Substitutions in an antibody against the tRNA-binding domain of methionine-tRNA ligase

The target is the tRNA-binding domain of methionine-tRNA ligase from Halalkalibacterium halodurans: DFSKVELRIAEVIDAEPVKKADRLLKIQLDLGYEKRQVVSGIAKYYSPSDLIGKKVICVTNLKPVKLRGELSQGMILAGSEGDQLRLATVDGALPNGSLVK

The starting antibody Fv, numbered sequentially along each chain (H: heavy, L: light, target residues unprefixed), is: VH: EVQLVESGGGLVQPGGSLRLSCAASGFSIRDLFMNWVRQAPGKGLEWVGEIGSKLDNYTTHYAESVKGRFTISRDDSKNSLYLQMNSLKTEDTAVYYCARLRNRYGFFARVIDSENPWGQGTTVTVSS VL: DIVMTQTPLSLSVTPGQPASISCKSSQSLSDGPELNYLNWVLQKPGQSPQRLIYEASNRASGVPDRFSGSGSGTDFTLKISRVEAEDVGVYYCMQDLDDDTFGQGTKLEIK

Modelled complex:
């Protein structure tokens, strides 16, 4: 079941608020082989400027969805505890698009 | 406990001004769009306007009936919302509510709760 | 401007009987196949409004399951399977795709 999920390292290259939506950001990810937009209610935890340049783990094989007029082509991973949330990333430098196992 | 409390209503003559306040408690308005809605005596609800959060650069929008006369502002450090009403008309007579009307989206981009608090309202009467 | 039109504007129901309220928007409230930015709000006599339904069909917290919402695009319906005395008040549909706007309201009374 885990093997059905494709996870890859991506770099946040832009983040902007989604119009008329509380806490919702549209995030541009660089996967090396392509760029994608994902949508997340992450603004409670990270400002757009905090996100630029971060390496994140993206689920890359989800069916695209549309929310508040914005296309989302994946999902980013995070750890959470109570009211805290922190993005999941890799321990060191790897190229964008690297597979995560 | 989640609460919104409006104040500042009263009697004012046409052409006058009035400033309404709305104090939030039990939750922070910092990340949220906030709204004013009014209800004239015996009439339905009429959206007055909204103000976005800092993330939305505090962008405001107004119903056509109040545009240019009303101004919404907020002070996130005081957890408060304001409505400045200028050039008041008799048709502005209403109970004014502050409310959170928009959904909150969680990390997975889904609505994370259905909380939509409304205040008790404050009455504005515009009469000669 | 998105105009919200409710029918009927007034409804008188025998306790225990069903009720149905229609709301039509001047433009589509859909954003993809499953999301519709339509809410139902109830204002009971002497009280502030409270939300019943969001995203066309999801009940707000604490709302009894006798309330259900349905519809998509421009046509939406609120149904009450068995009306109770506490259900009296004025029901509004409200869109939140753009600026928030309300329908005219439907007054529900017990006969």
């Amino acid at each position: 079941d885990f093997s059905k999920v494709e996870l890859r390292i991506a770099e946040v290259i832009d983040a902007e608020p989604v119009k008329k939506a509380d806490r919702l950001l549209k995030i541009q990810l660089d996967l090396g082989y392509e760029k994608r937009q994902v949508v997340s209610g992450i603004a409670k935890y990270y400002s757009p400027s905090d996100l630029i340049g971060k390496k994140v783990i993206c689920v890359t094989n989800l069916k695209p969805v549309k929310l508040r007029g914005e296309l989302s082509q994946g999902m980013i991973l995070a750890g959470s505890e109570g009211d805290q949330l922190r993005l999941a990333t890799v321990d060191g430098a790897l190229p964008n698009g690297s597979l995560v196992k | 406990e989640v609460q919104l409390v409006e104040s500042g209503g009263g009697l004012v003559q046409p052409g006058g001004s009035l400033r309404l306040s709305c104090a939030a408690s039990g939750f922070s308005i910092r990340d949220l769009f906030m709204n004013w809605v009014r209800q004239a005596p015996g009439k339905g609800l009429e959206w007055v306007g909204e103000i976005g959060s800092k993330l939305d650069n505090y962008t405001t929008h107004y119903a056509e009936s109040v545009k240019g006369r009303f101004t919404i502002s907020r002070d996130d450090s005081k957890n408060s919302l304001y409505l400045q009403m200028n050039s008041l008309k008799t048709e502005d007579t209403a109970v004014y509510y502050c409310a959170r009307l928009r959904n909150r989206y969680g990390f997975f981009a889904r609505v994370i709760d259905s909380e939509n608090p409304w205040g008790q309202g404050t009455t504005v009467t515009v009469s000669s | 401007d998105i105009v919200m039109t409710q029918t009927p504007l007034s409804l008188s129901v025998t306790p225990g009987q069903p009720a149905s309220i229609s709301c039509k928007s001047s433009q589509s409230l859909s954003d993809g196949p499953e999301l519709n930015y339509l809410n139902w709000v109830l204002q009971k006599p002497g009280q502030s409004p409270q939300r019943l339904i969001y995203e066309a069909s999801n009940r707000a917290s604490g709302v009894p399951d006798r309330f259900s919402g349905s519809g998509s695009g421009t046509d939406f319906t609120l149904k009450i399977s068995r009306v109770e005395a506490e259900d009296v008040g004025v029901y509004y549909c409200m869109q939140d795709l753009d600026d928030d706007t309300f329908g005219q309201g439907t007054k529900l009374e017990i006969k």

Every structure and change in binding here comes from computation, not measurement.

1. Problem: After H:Asp31Pro, does predicted binding go down? Solution: Yes, sharply. The aspartate in CDR-H1 rests against Arg23 and forms a salt bridge with it. Proline removes that charge and constrains the backbone, either of which could matter, but the variant cannot be placed reliably on the target.

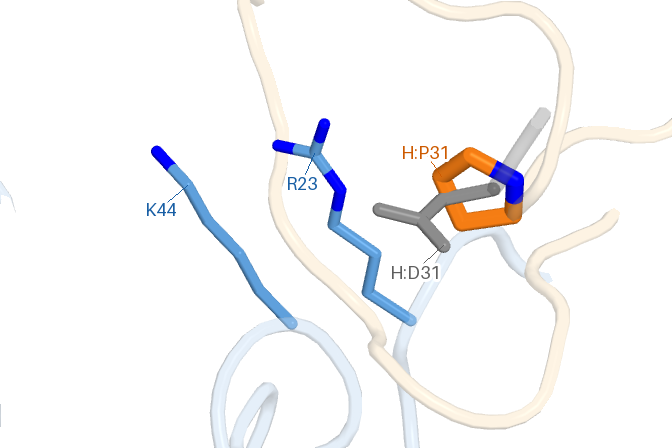
H:Asp31Pro overlaid on the earlier pose near Arg23 and Lys44, with the old side chain gray, the new one orange and target residues blue. These views use one predicted model apiece and draw its polar contacts as dashes; the text counts only contacts that most of the models share.

2. Problem: Is H:Ile112Arg predicted to be better, worse or tied? Solution: Far worse. This CDR-H3 isoleucine only grazes Arg23, and its replacement yields no dependable complex. Repulsion between the arginines is a possible cause.

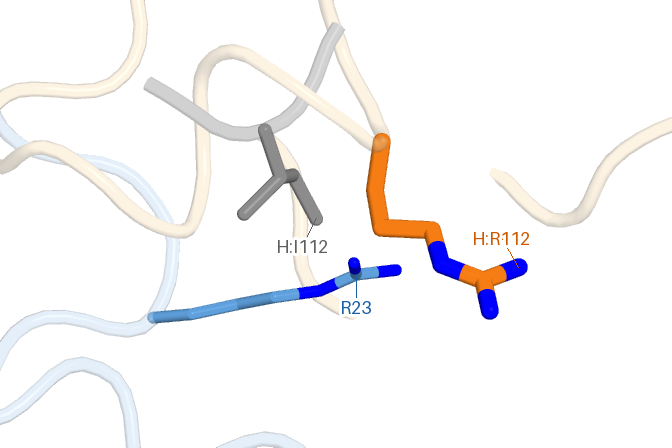
H:Ile112Arg overlaid on the earlier pose beside Arg23.

3. Problem: What does L:Asp31Glu do to predicted affinity? Solution: It raises it, and the variant replaces the start as the incumbent. Both acids, in CDR-L1, touch Arg68 and hydrogen-bond to the backbone of Arg68 and Gly69. The longer glutamate also reaches Lys66, which plausibly helps. Elsewhere, H:Asn103, H:Arg104 and H:Tyr105 gain contacts with Asp22, while H:Arg102 loses its bond to the Lys20 backbone.

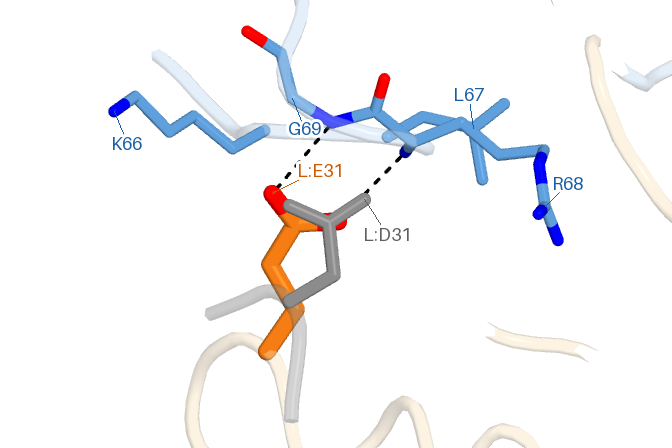
L:Asp31Glu with Lys66, Leu67, Arg68 and Gly69.

4. Problem: Does L:Glu31Tyr weaken predicted binding? Solution: Yes, greatly, and no trustworthy pose emerges. A bulky ring probably cannot reproduce glutamate's hydrogen bonds to the backbone of the Arg68 loop.

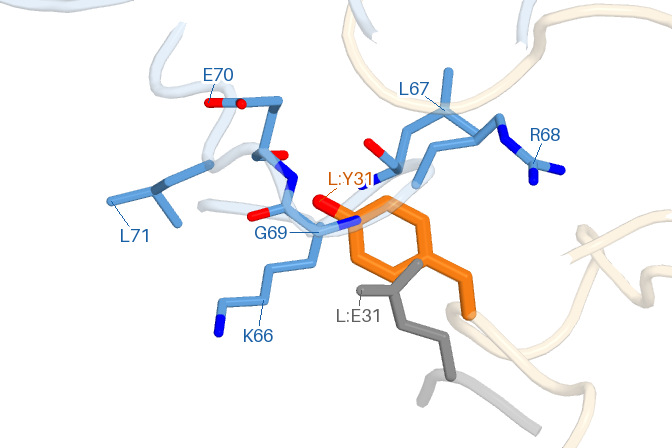
L:Glu31Tyr overlaid on the earlier pose along Lys66 to Leu71.

5. Problem: Which prediction fits H:Gly106Gln: better, worse or tied? Solution: Much worse. This CDR-H3 position keeps its backbone hydrogen bond to Gly41, and H:Phe107 gains one, but the Asp22 contacts from step 3 disappear. Glutamine may shift the loop, although its own contacts do not explain the drop.

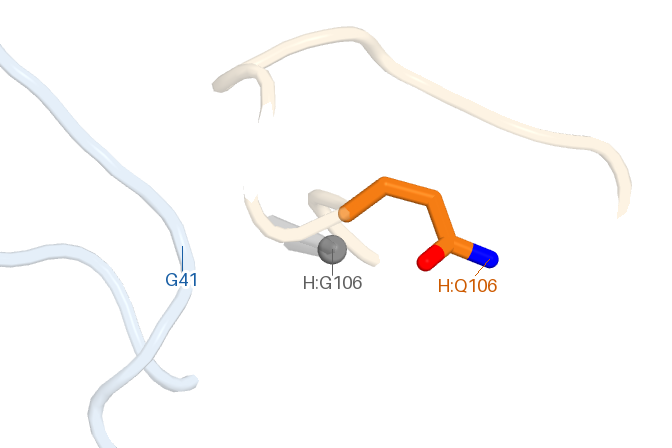
H:Gly106Gln beside Gly41.

6. Problem: How does H:Phe107His affect computed affinity? Solution: It lowers it steeply, leaving the binding mode uncertain. The CDR-H3 phenylalanine nestles among Ile42, Ile76, Ala78, Leu85 and Leu87 while its backbone bonds to Ser40. The smaller, more polar histidine presumably suits this hydrophobic pocket poorly.

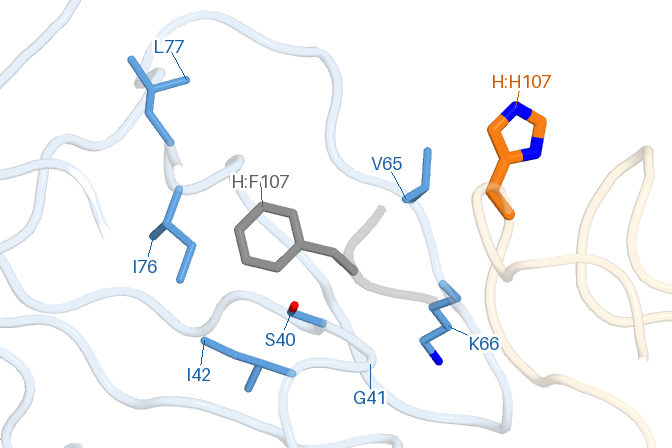
H:Phe107His overlaid on the earlier pose near Ser40, Ile42 and Ile76.

7. Problem: After H:Asp56His, does modelled binding fall? Solution: No, it rises, giving a new incumbent. The CDR-H2 aspartate has no lasting contact, whereas histidine lies against Pro17 and hydrogen-bonds to the Val18 backbone. A ring that can do both seems to suit this spot. H:His61 also meets Lys20 and H:Tyr105 bonds to Arg68, though H:Asn103 and H:Arg104 release Asp22.

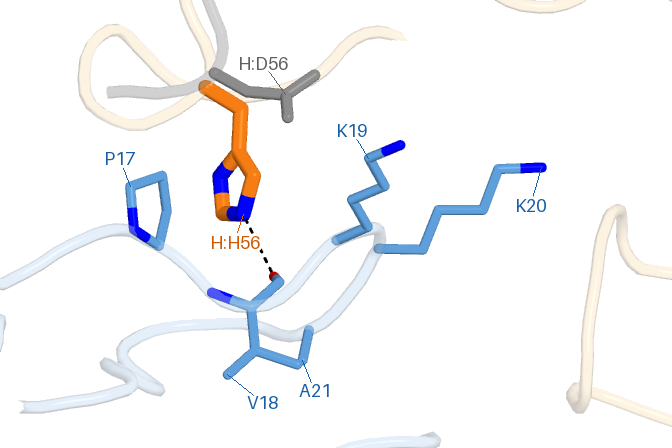
H:Asp56His with Pro17, Val18 and Lys20.

8. Problem: Does H:Ala109Tyr/L:Glu31Leu come out better, worse or tied in prediction? Solution: Far worse, with no reliable placement. Tyrosine may crowd the spot where the CDR-H3 alanine meets Val39, and leucine cannot make glutamate's side-chain hydrogen bonds. Neither substitution can be blamed alone.

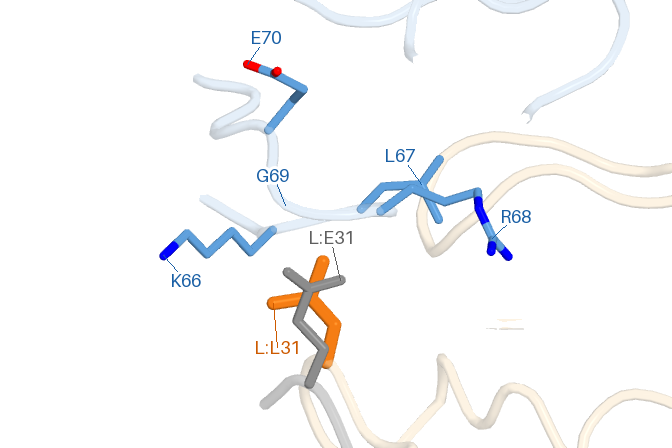
L:Glu31Leu overlaid on the earlier pose near Lys66, Arg68 and Gly69.

9. Problem: What does H:Phe108Glu/L:Asp96Gln do to expected affinity? Solution: It leaves it about unchanged, so the incumbent stays. H:Glu108 gives up the ring's contact with Met75, and H:Tyr105 loses its bond to Arg68. In CDR-L3, L:Gln96 still bonds to Arg68 through its own backbone, which may explain the tolerance there.

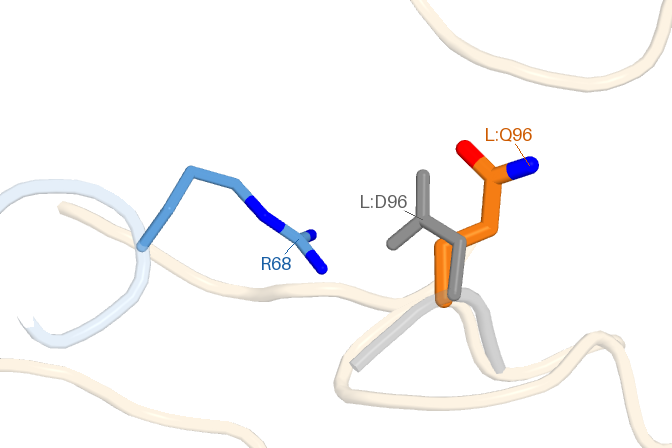
L:Asp96Gln beside Arg68.

10. Problem: Does predicted binding drop with H:Gly106Asp? Solution: No, it improves, and the aspartate is carried forward. The backbone bond to Gly41 persists, and H:Tyr105 loses touch with Ala21, so the contacts do not explain the gain. Despite step 5, this position can evidently accept a side chain.

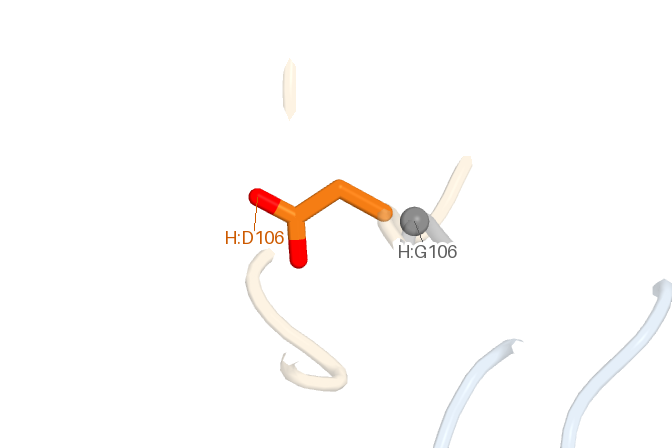
H:Gly106Asp, with no target residue close enough to draw.

11. Problem: Should we expect H:Phe33Val/L:Asp98Gly to be better, worse or tied? Solution: Worse. Valine in CDR-H1 keeps the backbone bond to Asp22 but loses the ring's packing against Lys20 and Ala21. Glycine in CDR-L3 forfeits a salt bridge to Lys20. H:His56 also leaves Pro17, and L:Leu97 loses its bond to Arg68. A looser grip around Lys20 is a plausible joint cause.

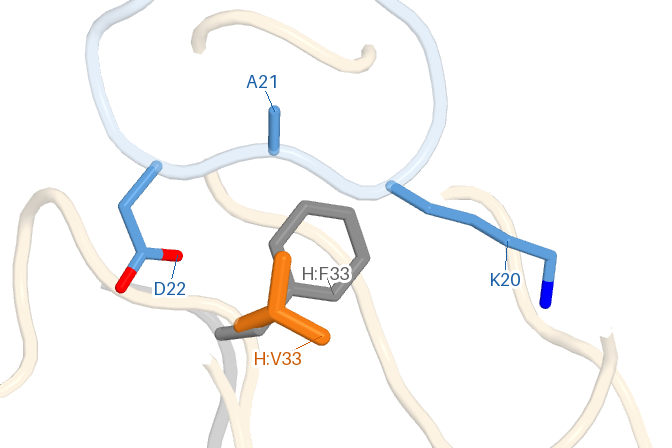
H:Phe33Val with Lys20, Ala21 and Asp22.

12. Problem: How does L:Asp99Asn affect modelled affinity? Solution: Hardly at all, and it is not kept. A salt bridge from CDR-L3 to Lys20 becomes a hydrogen bond, which may suffice because other acids still engage that lysine.

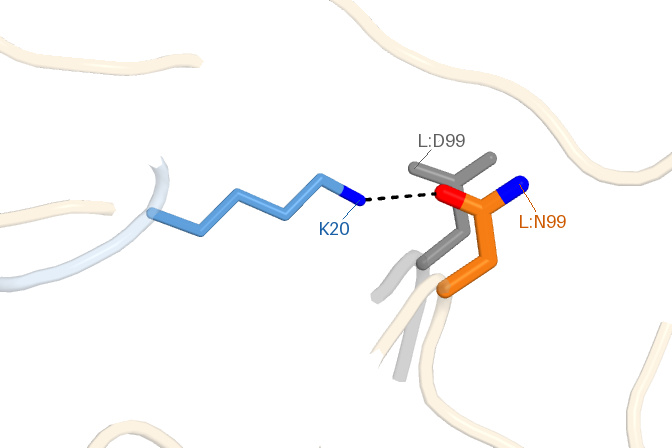
L:Asp99Asn beside Lys20.

13. Problem: After H:Asp31Asn/H:Phe107Arg, does computed binding go down? Solution: Yes, by a wide margin. Asparagine loses the Arg23 salt bridge. Arginine keeps the backbone bond to Ser40 but, of the hydrophobic pocket, touches only Leu85. L:Asp96 also loses a salt bridge to Arg68. Charge probably suits the pocket badly, though the two substitutions' effects cannot be separated.

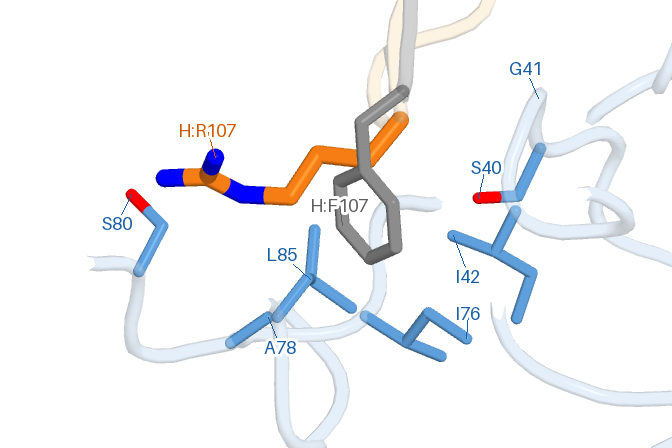
H:Phe107Arg with Ser40, Ile42, Ile76, Ala78 and Leu85.

14. Problem: Is the prediction for H:Arg102Leu/H:Ala109Met better, worse or tied? Solution: Roughly tied, so the incumbent holds. In CDR-H3, leucine still touches Lys20 and removes a positive charge near Lys20 and Arg68, but loses a bond to the Lys20 backbone. Methionine reaches beyond Val39 to Leu67 and Ser72. H:Asp31 releases Arg23 as H:Arg104 meets it, and H:His61 leaves Lys20. Gains and losses may cancel.

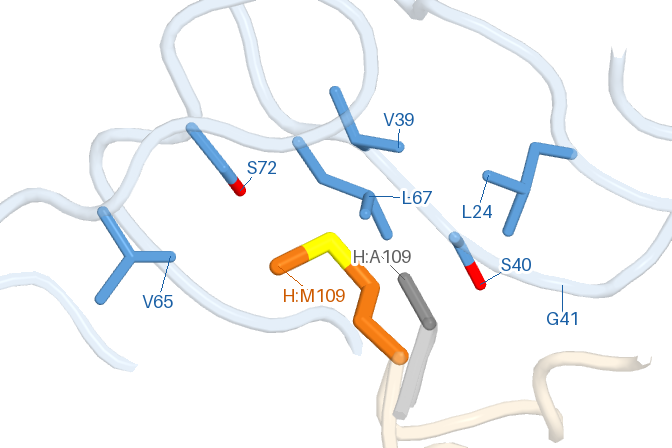
H:Ala109Met with Val39, Leu67 and Ser72.

15. Problem: What does H:Leu55Val do to predicted affinity? Solution: It leaves it about level, and leucine stays. The shorter CDR-H2 side chain retains Pro17 and Pro48 but no longer reaches Leu25 or Ala43, suggesting that the latter contacts add little.

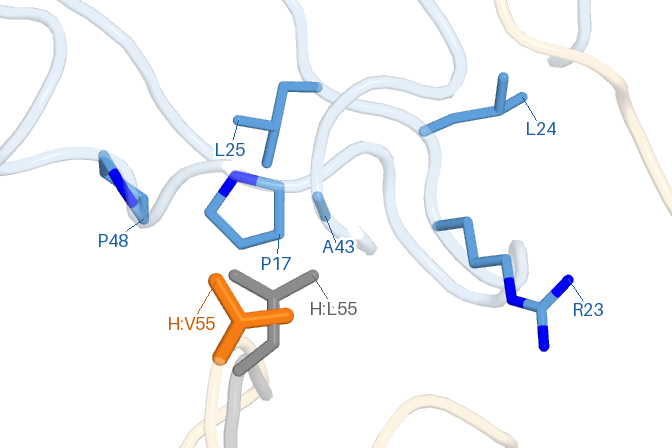
H:Leu55Val with Pro17, Leu25, Ala43 and Pro48.

16. Problem: Does H:Arg104Asp/L:Leu35Asn reduce predicted binding? Solution: No, it increases it, and both are kept. In CDR-H3, a positive charge near Arg23 and Lys44 gives way to a salt bridge with Arg23, albeit close to the like-charged Asp22. In CDR-L1, asparagine trades contact with Leu67 for a hydrogen bond to the Lys66 backbone. Among other packing shifts, L:Tyr37 picks up Leu67 and H:Tyr105 stops leaning on Arg68. Better polar pairing may explain the gain, but neither substitution is tested alone.

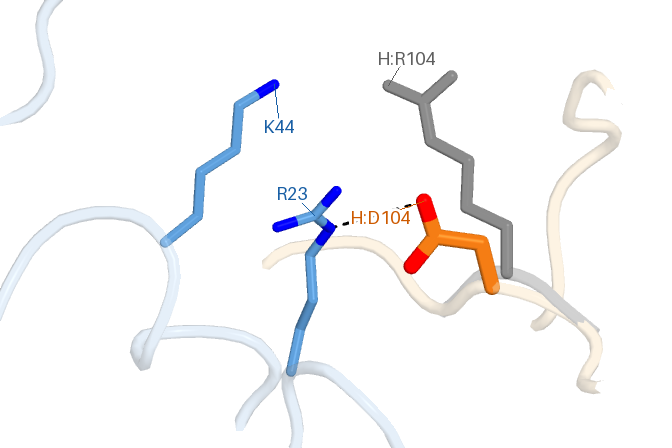
H:Arg104Asp with Arg23 and Lys44.

The best design overall carries H:Asp56His/H:Arg104Asp/H:Gly106Asp/L:Asp31Glu/L:Leu35Asn. Its interface is confidently modelled, and it is predicted to bind far better than the start.

Its sequence is: VH: EVQLVESGGGLVQPGGSLRLSCAASGFSIRDLFMNWVRQAPGKGLEWVGEIGSKLHNYTTHYAESVKGRFTISRDDSKNSLYLQMNSLKTEDTAVYYCARLRNDYDFFARVIDSENPWGQGTTVTVSS VL: DIVMTQTPLSLSVTPGQPASISCKSSQSLSEGPENNYLNWVLQKPGQSPQRLIYEASNRASGVPDRFSGSGSGTDFTLKISRVEAEDVGVYYCMQDLDDDTFGQGTKLEIK

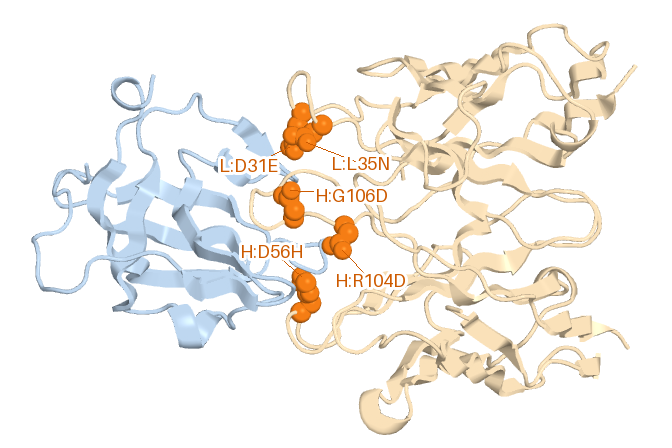
The final complex, with the target pale blue, the binder pale orange and side chains that differ from the start as orange spheres.

What, then, does this target want? The predictions favor H:Phe107 in the hydrophobic pocket around Ile42 and Ile76, L:Glu31 against the backbone of Arg68 and Gly69, and H:His56 beside Pro17 and Val18. They also favor aspartate at H:106, for reasons the contacts leave open. On evidence largely from paired substitutions, they prefer acids facing the target's basic loop, with H:Asp31 and H:Asp104 at Arg23 and L:Asp98 at Lys20, supported by the H:Phe33 ring and, at Lys66, a polar L:Asn35.

There appears to be latitude at H:55 and L:99 and, in the pairs tried, at H:108 with L:96 and H:102 with H:109. The predictions argue against polar or charged replacements at H:107, bulky uncharged ones at L:31, proline at H:31, glutamine at H:106 and arginine at H:112.